The target is a winged helix-turn-helix transcriptional regulator from Rhodobacterales, or possibly one domain of it. The site combines helical surface with nearby strand and loop residues, and the binder is a 117-residue nanobody.

Target sequence: MPKHENDENIARALKSLCHPRRIIIMRLLSETKGSELAFRQLQLATGLKNNTLLHHLREMERGWLLTRQRKGPETYYKLSADSLLHSMDLIHEIMNARFHSSQAA

Starting nanobody: EVQLVESGGGLVQTGGSLRLSCTASGSIASFDSMGWYRQVPGTQYELVAGIHRDGRTYYEDSVKGRFTISRDNAKNTLYLQMNSLKPEDTGMYYCAGLAIRFSKMSWGQGTQVTVSS

In silico complex, binder last:
């Protein structure tokens, strides 16, 4: 295996969650049907100023935690957990030597 | 479905006060958050004040210290006390309630606030 090509993706996913407000946003999205909330719903739920909320949403998008879609006059944000969950699995595998010997088979 | 009806708007001089009320047709305890938005014609809606189910509040910087959001669960009513009003506070004020579980935002019809010089 070449040197750890997943390291950058793992770091990017983790960095995108490196703020308490983004954990709150992730929790809110996980609690709603469809894992999706409009910008105004997130604004009211968090009480964040528009520019601050946009900053956090943009940072979460950079780590592939969110996708966005315009639905009429509103922009919706949907939790996309696949990349983060994959990164968590890879971290677990790094910490567990059994994956290393299994992969050699 | 919970319906929201605002009242208490009107015309007031600079420095005056108004108290907006928002009465719900059902329990406001069903909302995770409630708030007041305002719109000046030709602009986007601005969140003026919000209150979470646990009592945490939010205020837009331009209204901090002048406006107070509160709720009375027994009366199913949300309030906005607006003191030291300025012409910049003029706009249509809307009550909103958010049920996060259903991705559902309920809106009132709005009440006009006009602050004269």
């Amino acid at each position: 295996m070449p040197k750890h090509e997943n390291d950058e993706n793992i770091a990017r996913a983790l960095k995108s969650l490196c703020h308490p407000r983004r954990i709150i946003i992730m929790r809110l999205l996980s609690e709603t049907k469809g894992s999706e909330l409009a910008f105004r719903q997130l604004q009211l739920a968090t009480g964040l100023k528009n520019n601050t909320l946009l900053h956090h949403l943009r940072e979460m998008e950079r780590g592939w935690l969110l996708t966005r879609q315009r639905k009429g006059p509103e922009t919706y944000y949907k939790l996309s957990a696949d990349s983060l969950l994959h990164s968590m699995d890879l971290i677990h595998e790094i910490m567990n030597a059994r994956f290393h010997s299994s992969q050699a088979a | 479905e919970v319906q929201l009806v605002e009242s208490g708007g009107g015309l007031v001089q600079t420095g005056g006060s108004l108290r907006l009320s928002c009465t719900a047709s059902g329990s406001i305890a069903s909302f995770d958050s409630m708030g007041w938005y305002r719109q000046v014609p030709g602009t986007q809606y601005e969140l003026v004040a919000g209150i979470h189910r646990d009592g945490r509040t939010y205020y837009e910087d331009s209204v901090k210290g002048r406006f107070t959001i509160s709720r009375d669960n027994a009366k199913n009513t949300l309030y906005l006390q607006m003191n030291s009003l300025k012409p910049e506070d003029t706009g249509m004020y809307y009550c909103a309630g958010l049920a996060i579980r259903f991705s559902k935002m309920s809106w009132g019809q709005g009440t006009q606030v006009t602050v004269s010089s």

Numbering runs sequentially along each chain and follows no antibody scheme. The site stretches from the target's Leu28 to its Asn50. Every structure and outcome here is computed, and none is measured. Each mutant is built from the running best, initially the starting nanobody.

## Mutant 1

Does Ser33→Lys give this binder better affinity than the running best has? No, its predicted affinity is much poorer.

Ser33, in the binder's CDR1, rests against the target's Leu44. With lysine, the model finds no reliable binding arrangement. A long, charged side chain probably suits this nonpolar neighbor badly.

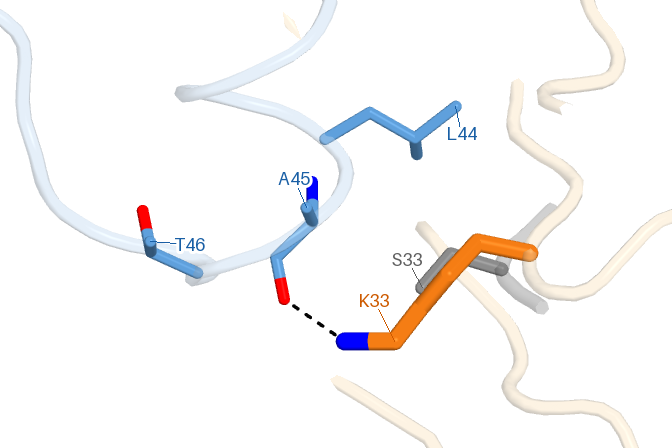
Ser33→Lys near target Leu44, Ala45 and Thr46, with the old side chain gray, the new one orange and target residues blue. These views use one predicted model apiece and draw its polar contacts as dashes; the text follows the consensus of the predictions, so the two can differ.

## Mutant 2

Do Ile100→Ser and Arg101→Lys reduce the binder's affinity? Yes, they are predicted to reduce it sharply.

In CDR3, Ile100 packs against the target's Leu28 and hydrogen-bonds through its backbone to Thr32, while Arg101 pairs backbones with the target's Lys33. The mutant cannot be placed with confidence. Serine's loss of nonpolar surface is a plausible cause, though neither swap is tested alone.

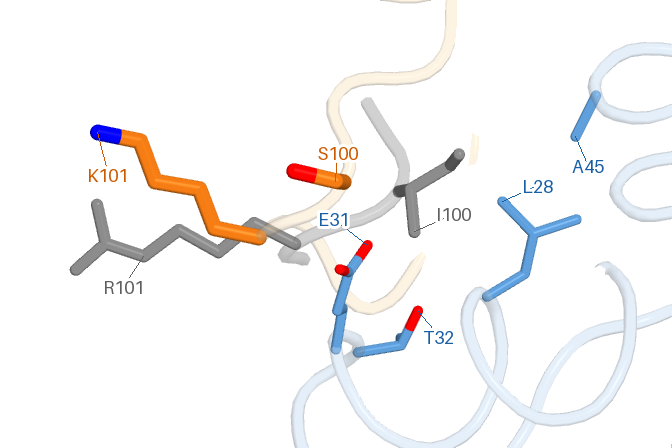
Ile100→Ser and Arg101→Lys near target Leu28, Glu31, Thr32 and Ala45.

## Mutant 3

How do Ser33→Asn and Tyr58→Ile affect this binder compared with the running best? It probably underperforms.

Asn33 still meets the target's Leu44, and Ile58 in CDR2 still lies against the target's Gly47. The binder's Arg101 even adds a backbone hydrogen bond to Thr32. These contacts do not explain the decline.

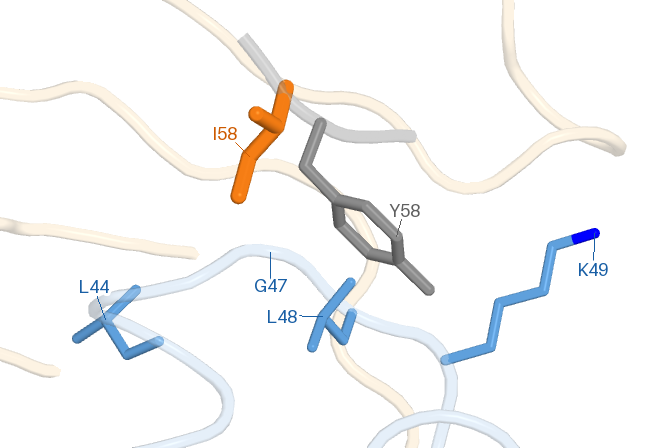
Tyr58→Ile beside target Leu44, Gly47, Leu48 and Lys49.

## Mutant 4

Do Phe102→Leu and Ser103→Asp give better affinity? No, the computed affinity is poorer.

In CDR3, Phe102 only grazes the target's Thr32, and leucine makes no consistent contact. Ser103 hydrogen-bonds to the target's Thr32, Glu36 and Gln41. Aspartate gives up those bonds and puts a negative charge near Glu36, while the binder's Ile100 loses its bond to Thr32. Repulsion may be unsettling the loop.

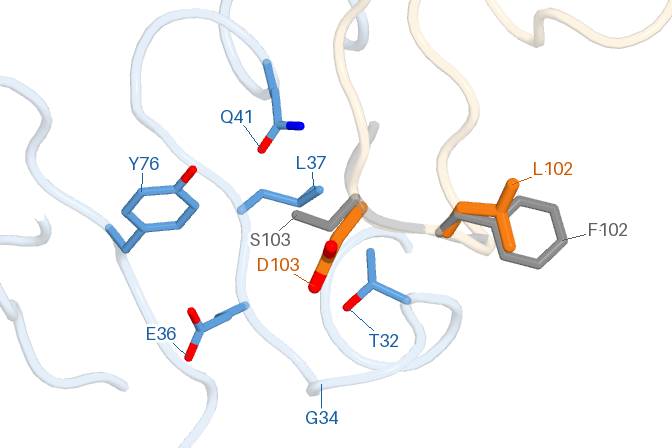
Ser103→Asp and Phe102→Leu near target Thr32, Glu36, Leu37 and Gln41.

## Mutant 5

Do Leu98→Phe and Ile100→Leu reduce affinity? Yes, the model predicts a steep fall.

Leu98 in CDR3 nestles against the target's Gln41, Leu44 and Ala45, and Ile100 covers its Leu28. Both replacements are hydrophobic, yet no dependable complex emerges. Shape may matter here, since phenylalanine is bulkier and leucine branches differently from isoleucine.

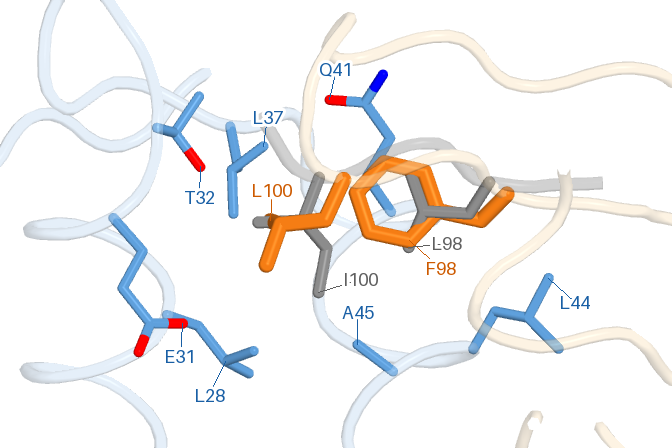
Ile100→Leu and Leu98→Phe near target Leu28, Gln41, Leu44 and Ala45.

## Mutant 6

How do Gly50→Arg and Arg101→Lys affect the binder? It probably falls far short of the running best.

Gly50 in CDR2 just brushes the target's Leu44, and Arg101 meets the target's Lys33 through backbone atoms that lysine also has. The mutant's position is uncertain. Crowding by arginine at 50 is the likelier explanation, although the other swap may contribute.

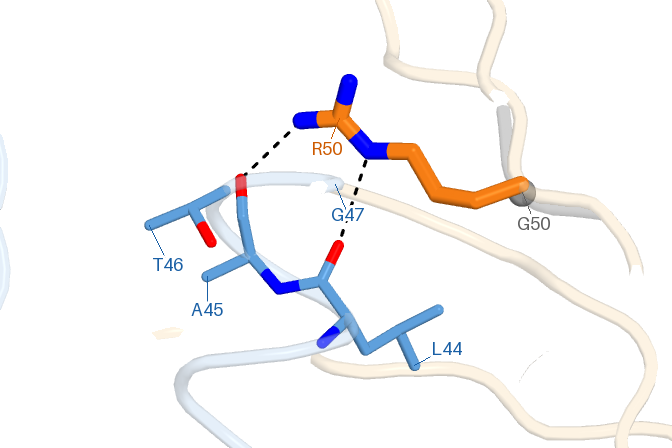
Gly50→Arg beside target Leu44, Ala45, Thr46 and Gly47.

## Mutant 7

Do Ile100→Ser and Ser103→His give better affinity? No, it is expected to be much poorer.

The original residues hold CDR3 against the target's Leu28, Thr32, Glu36 and Gln41, whereas the mutant has no trustworthy docking. Serine offers Leu28 little to pack against, and histidine's ring may need more room than position 103 allows.

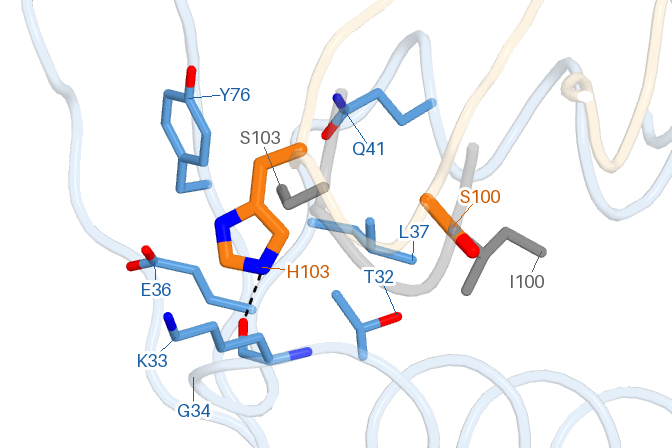
Ser103→His and Ile100→Ser near target Thr32, Glu36, Leu37 and Gln41.

## Mutant 8

Do Ile100→Phe and Ser103→Met reduce affinity? Yes, the computed loss is large.

Both swaps enlarge side chains where the binder's backbone hydrogen-bonds to the target's Thr32. The model no longer settles on a complex, perhaps because the added bulk keeps the loop from approaching closely.

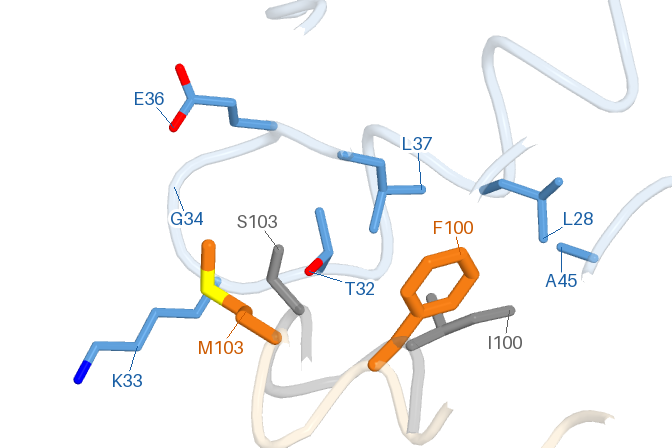
Ser103→Met and Ile100→Phe laid onto the earlier design's pose, near target Leu28, Thr32, Glu36 and Leu37.

## Mutant 9

How do Gly35→Asp and Leu98→Ile affect the binder? It probably performs far below the running best.

Gly35 in CDR1 lightly touches the target's Leu44, against which the binder's Leu98 also packs. The mutant yields no convincing arrangement. Burying aspartate's charge beside a leucine could be costly, but the effect of isoleucine cannot be separated out.

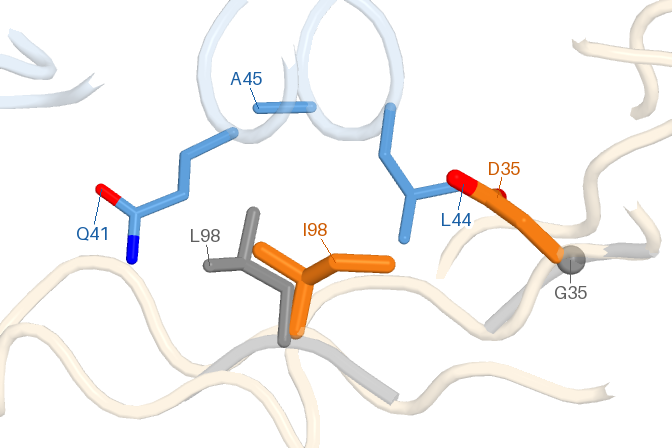
Leu98→Ile and Gly35→Asp laid onto the earlier design's pose, near target Gln41, Leu44 and Ala45.

## Mutant 10

Do Leu98→Phe and Ile100→Val give better affinity? No, the prediction is again much poorer.

Valine keeps isoleucine's branching but has less reach toward the target's Leu28. As in mutant 5, the binder cannot be reliably placed. The shared Phe98 may crowd the target's Gln41, Leu44 and Ala45, though both mutants also alter position 100.

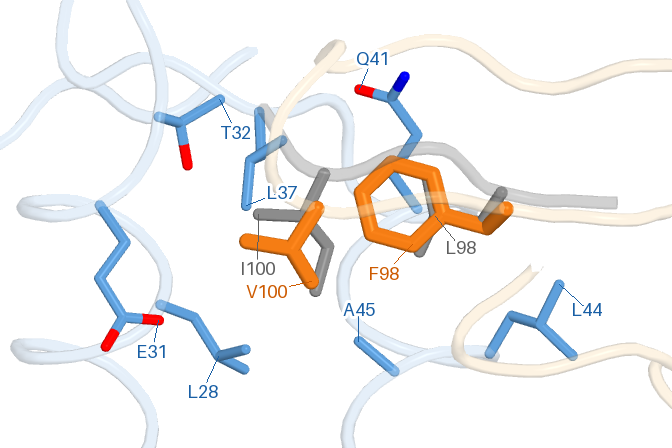
Leu98→Phe and Ile100→Val near target Leu28, Gln41, Leu44 and Ala45.

## Mutant 11

Do Ser33→Gly and Ile100→Pro reduce affinity? Yes, modelled affinity drops heavily.

Glycine removes the side chain that meets the target's Leu44. Proline restricts the backbone and lacks an amide hydrogen, which could disrupt CDR3's bonding around the target's Thr32. Either might explain why no clear binding mode appears.

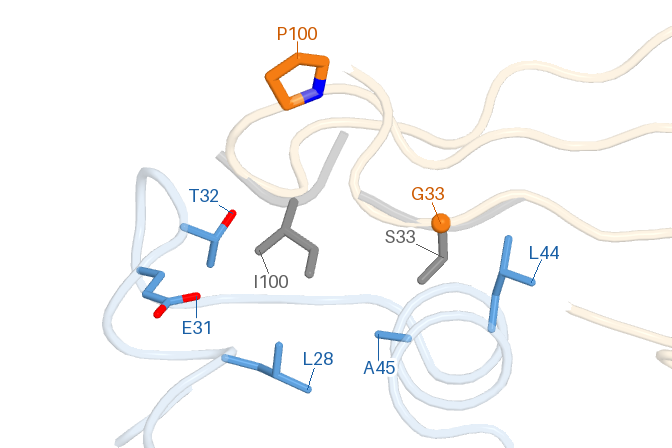
Ile100→Pro and Ser33→Gly laid onto the earlier design's pose, near target Leu28, Thr32 and Leu44.

## Mutant 12

How do Ser33→Trp and Ser103→Phe affect the binder? It probably underperforms the running best by a wide margin.

One serine sits against the target's Leu44, and the other among its Thr32, Glu36 and Gln41. With large aromatic rings in their place, the docking becomes unreliable, suggesting that at least one spot is too tight.

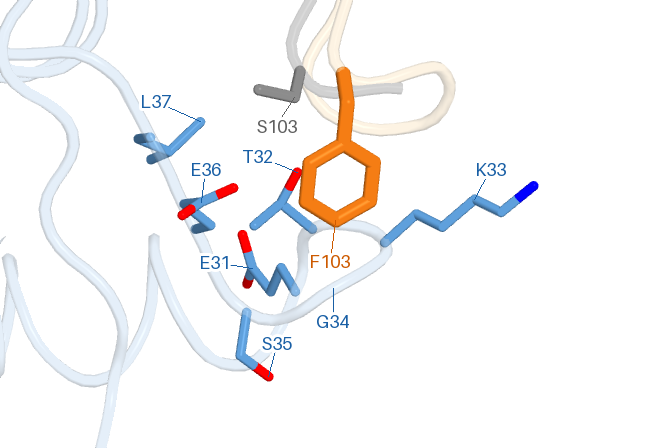
Ser103→Phe laid onto the earlier design's pose, near target Thr32, Lys33, Glu36 and Leu37.

## Mutant 13

Do Tyr58→Phe and Ser103→Ala give better affinity? Yes, predicted affinity is better, and this mutant becomes the running best.

Phe58 keeps tyrosine's contact with the target's Gly47 and adds packing against Leu44. Ala103 gives up serine's side-chain hydrogen bonds to the target's Glu36 and Gln41 but keeps the backbone bonds to Thr32 and Gln41. Small size thus seems to matter more at 103 than the hydroxyl does. Either swap could supply the gain.

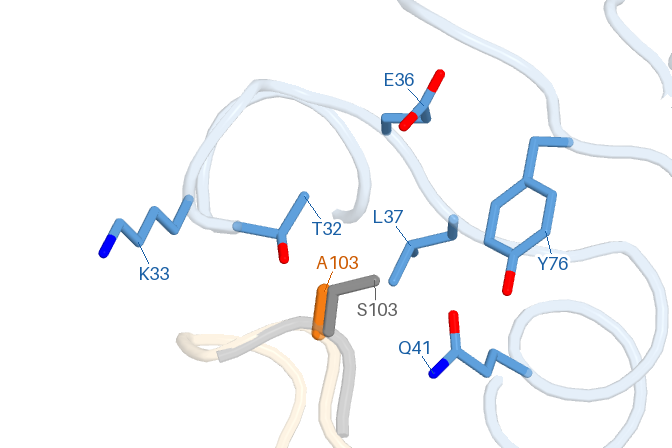
Ser103→Ala near target Thr32, Glu36, Leu37 and Gln41.

## Mutant 14

Do Leu98→Val and Phe102→Gly reduce affinity? No, they are predicted to raise it, and both join the running best.

Val98 retains the packing against the target's Gln41, Leu44 and Ala45, and Gly102, like phenylalanine, only skims Thr32. The contacts change elsewhere. The binder's Ile100 gains the target's Leu37, and its Leu47 gains the target's Gly47. Framework Tyr45 loses packing against the target's Arg40 but forms a backbone hydrogen bond to Asn50. The smaller side chains may let the nanobody seat itself differently.

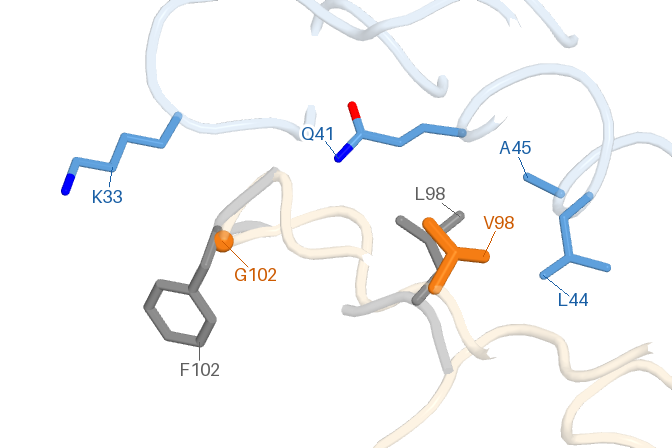
Leu98→Val and Phe102→Gly near target Lys33, Gln41, Leu44 and Ala45.

## Mutant 15

How do Ser33→Val and Gly35→Arg affect the binder? It probably fares far worse than the running best.

Both positions face the target's Leu44, and the mutant has no well-defined placement. Arginine adds much more bulk than valine does, plus a charge, but this pair alone cannot assign the blame.

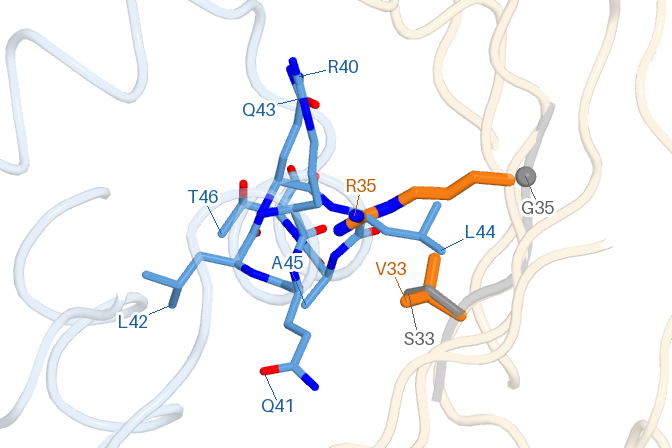
Gly35→Arg and Ser33→Val laid onto the earlier design's pose, near target Arg40, Gln41, Leu44 and Ala45.

## Mutant 16

Does Ser33→Val alone give better affinity? Yes, computed affinity is better, so the swap is kept.

Valine meets the target's Leu44 as serine does, and its compact, nonpolar surface presumably makes a better match. This result also points to Gly35→Arg as the damaging swap in mutant 15.

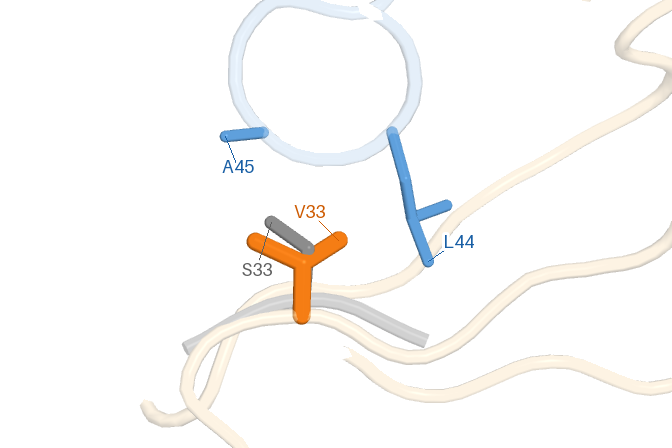
Ser33→Val beside target Leu44 and Ala45.

## The overall best

Mutant 16 is the best design, carrying Ser33→Val, Tyr58→Phe, Leu98→Val, Phe102→Gly and Ser103→Ala. It is predicted to bind far better than the starting nanobody, with a confidently modelled interface.

Final sequence: EVQLVESGGGLVQTGGSLRLSCTASGSIASFDVMGWYRQVPGTQYELVAGIHRDGRTFYEDSVKGRFTISRDNAKNTLYLQMNSLKPEDTGMYYCAGVAIRGAKMSWGQGTQVTVSS

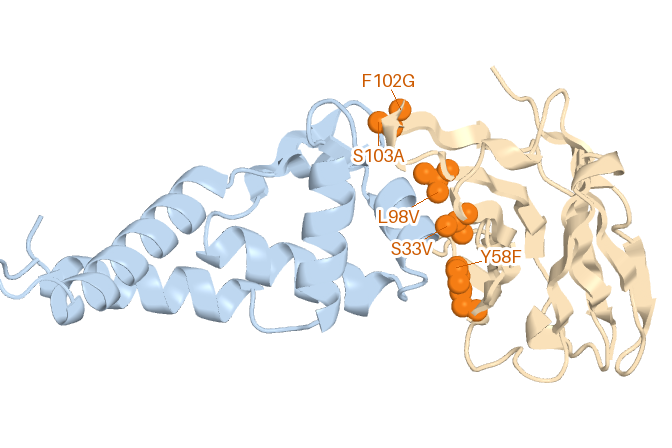
The final complex, with the target pale blue, the binder pale orange and side chains that differ from the start as orange spheres.

## What this target wants

The predictions favor a close, nonpolar fit around the target's Leu44, supplied by the binder's Val33, Leu47, Val98 and Met105. They favor an aromatic ring at 58, with phenylalanine lying over the target's Gly47. Ile100 covers the target's Leu28, Leu37 and Ala45, and every mutant that replaces it fares far worse, though always with a second swap.

In CDR3, small residues at 102 and 103 are favored, with backbone hydrogen bonds from 100, 101 and 103 reaching the target's Thr32, Lys33 and Gln41. The framework adds polar anchors: Tyr37 bonds to the target's Arg40 and Gln43, Gln44 and Tyr45 bond to its Asn50, and Asp61 forms a salt bridge with its Lys49. These framework residues are never swapped, so their importance is inferred from contacts.

The predictions argue against long or charged side chains at 33, charged replacements for Gly35 or Gly50, phenylalanine at 98, and bulk or negative charge at 103. Most of these warnings come from paired swaps, so the firmest are those against Lys33 and Arg35.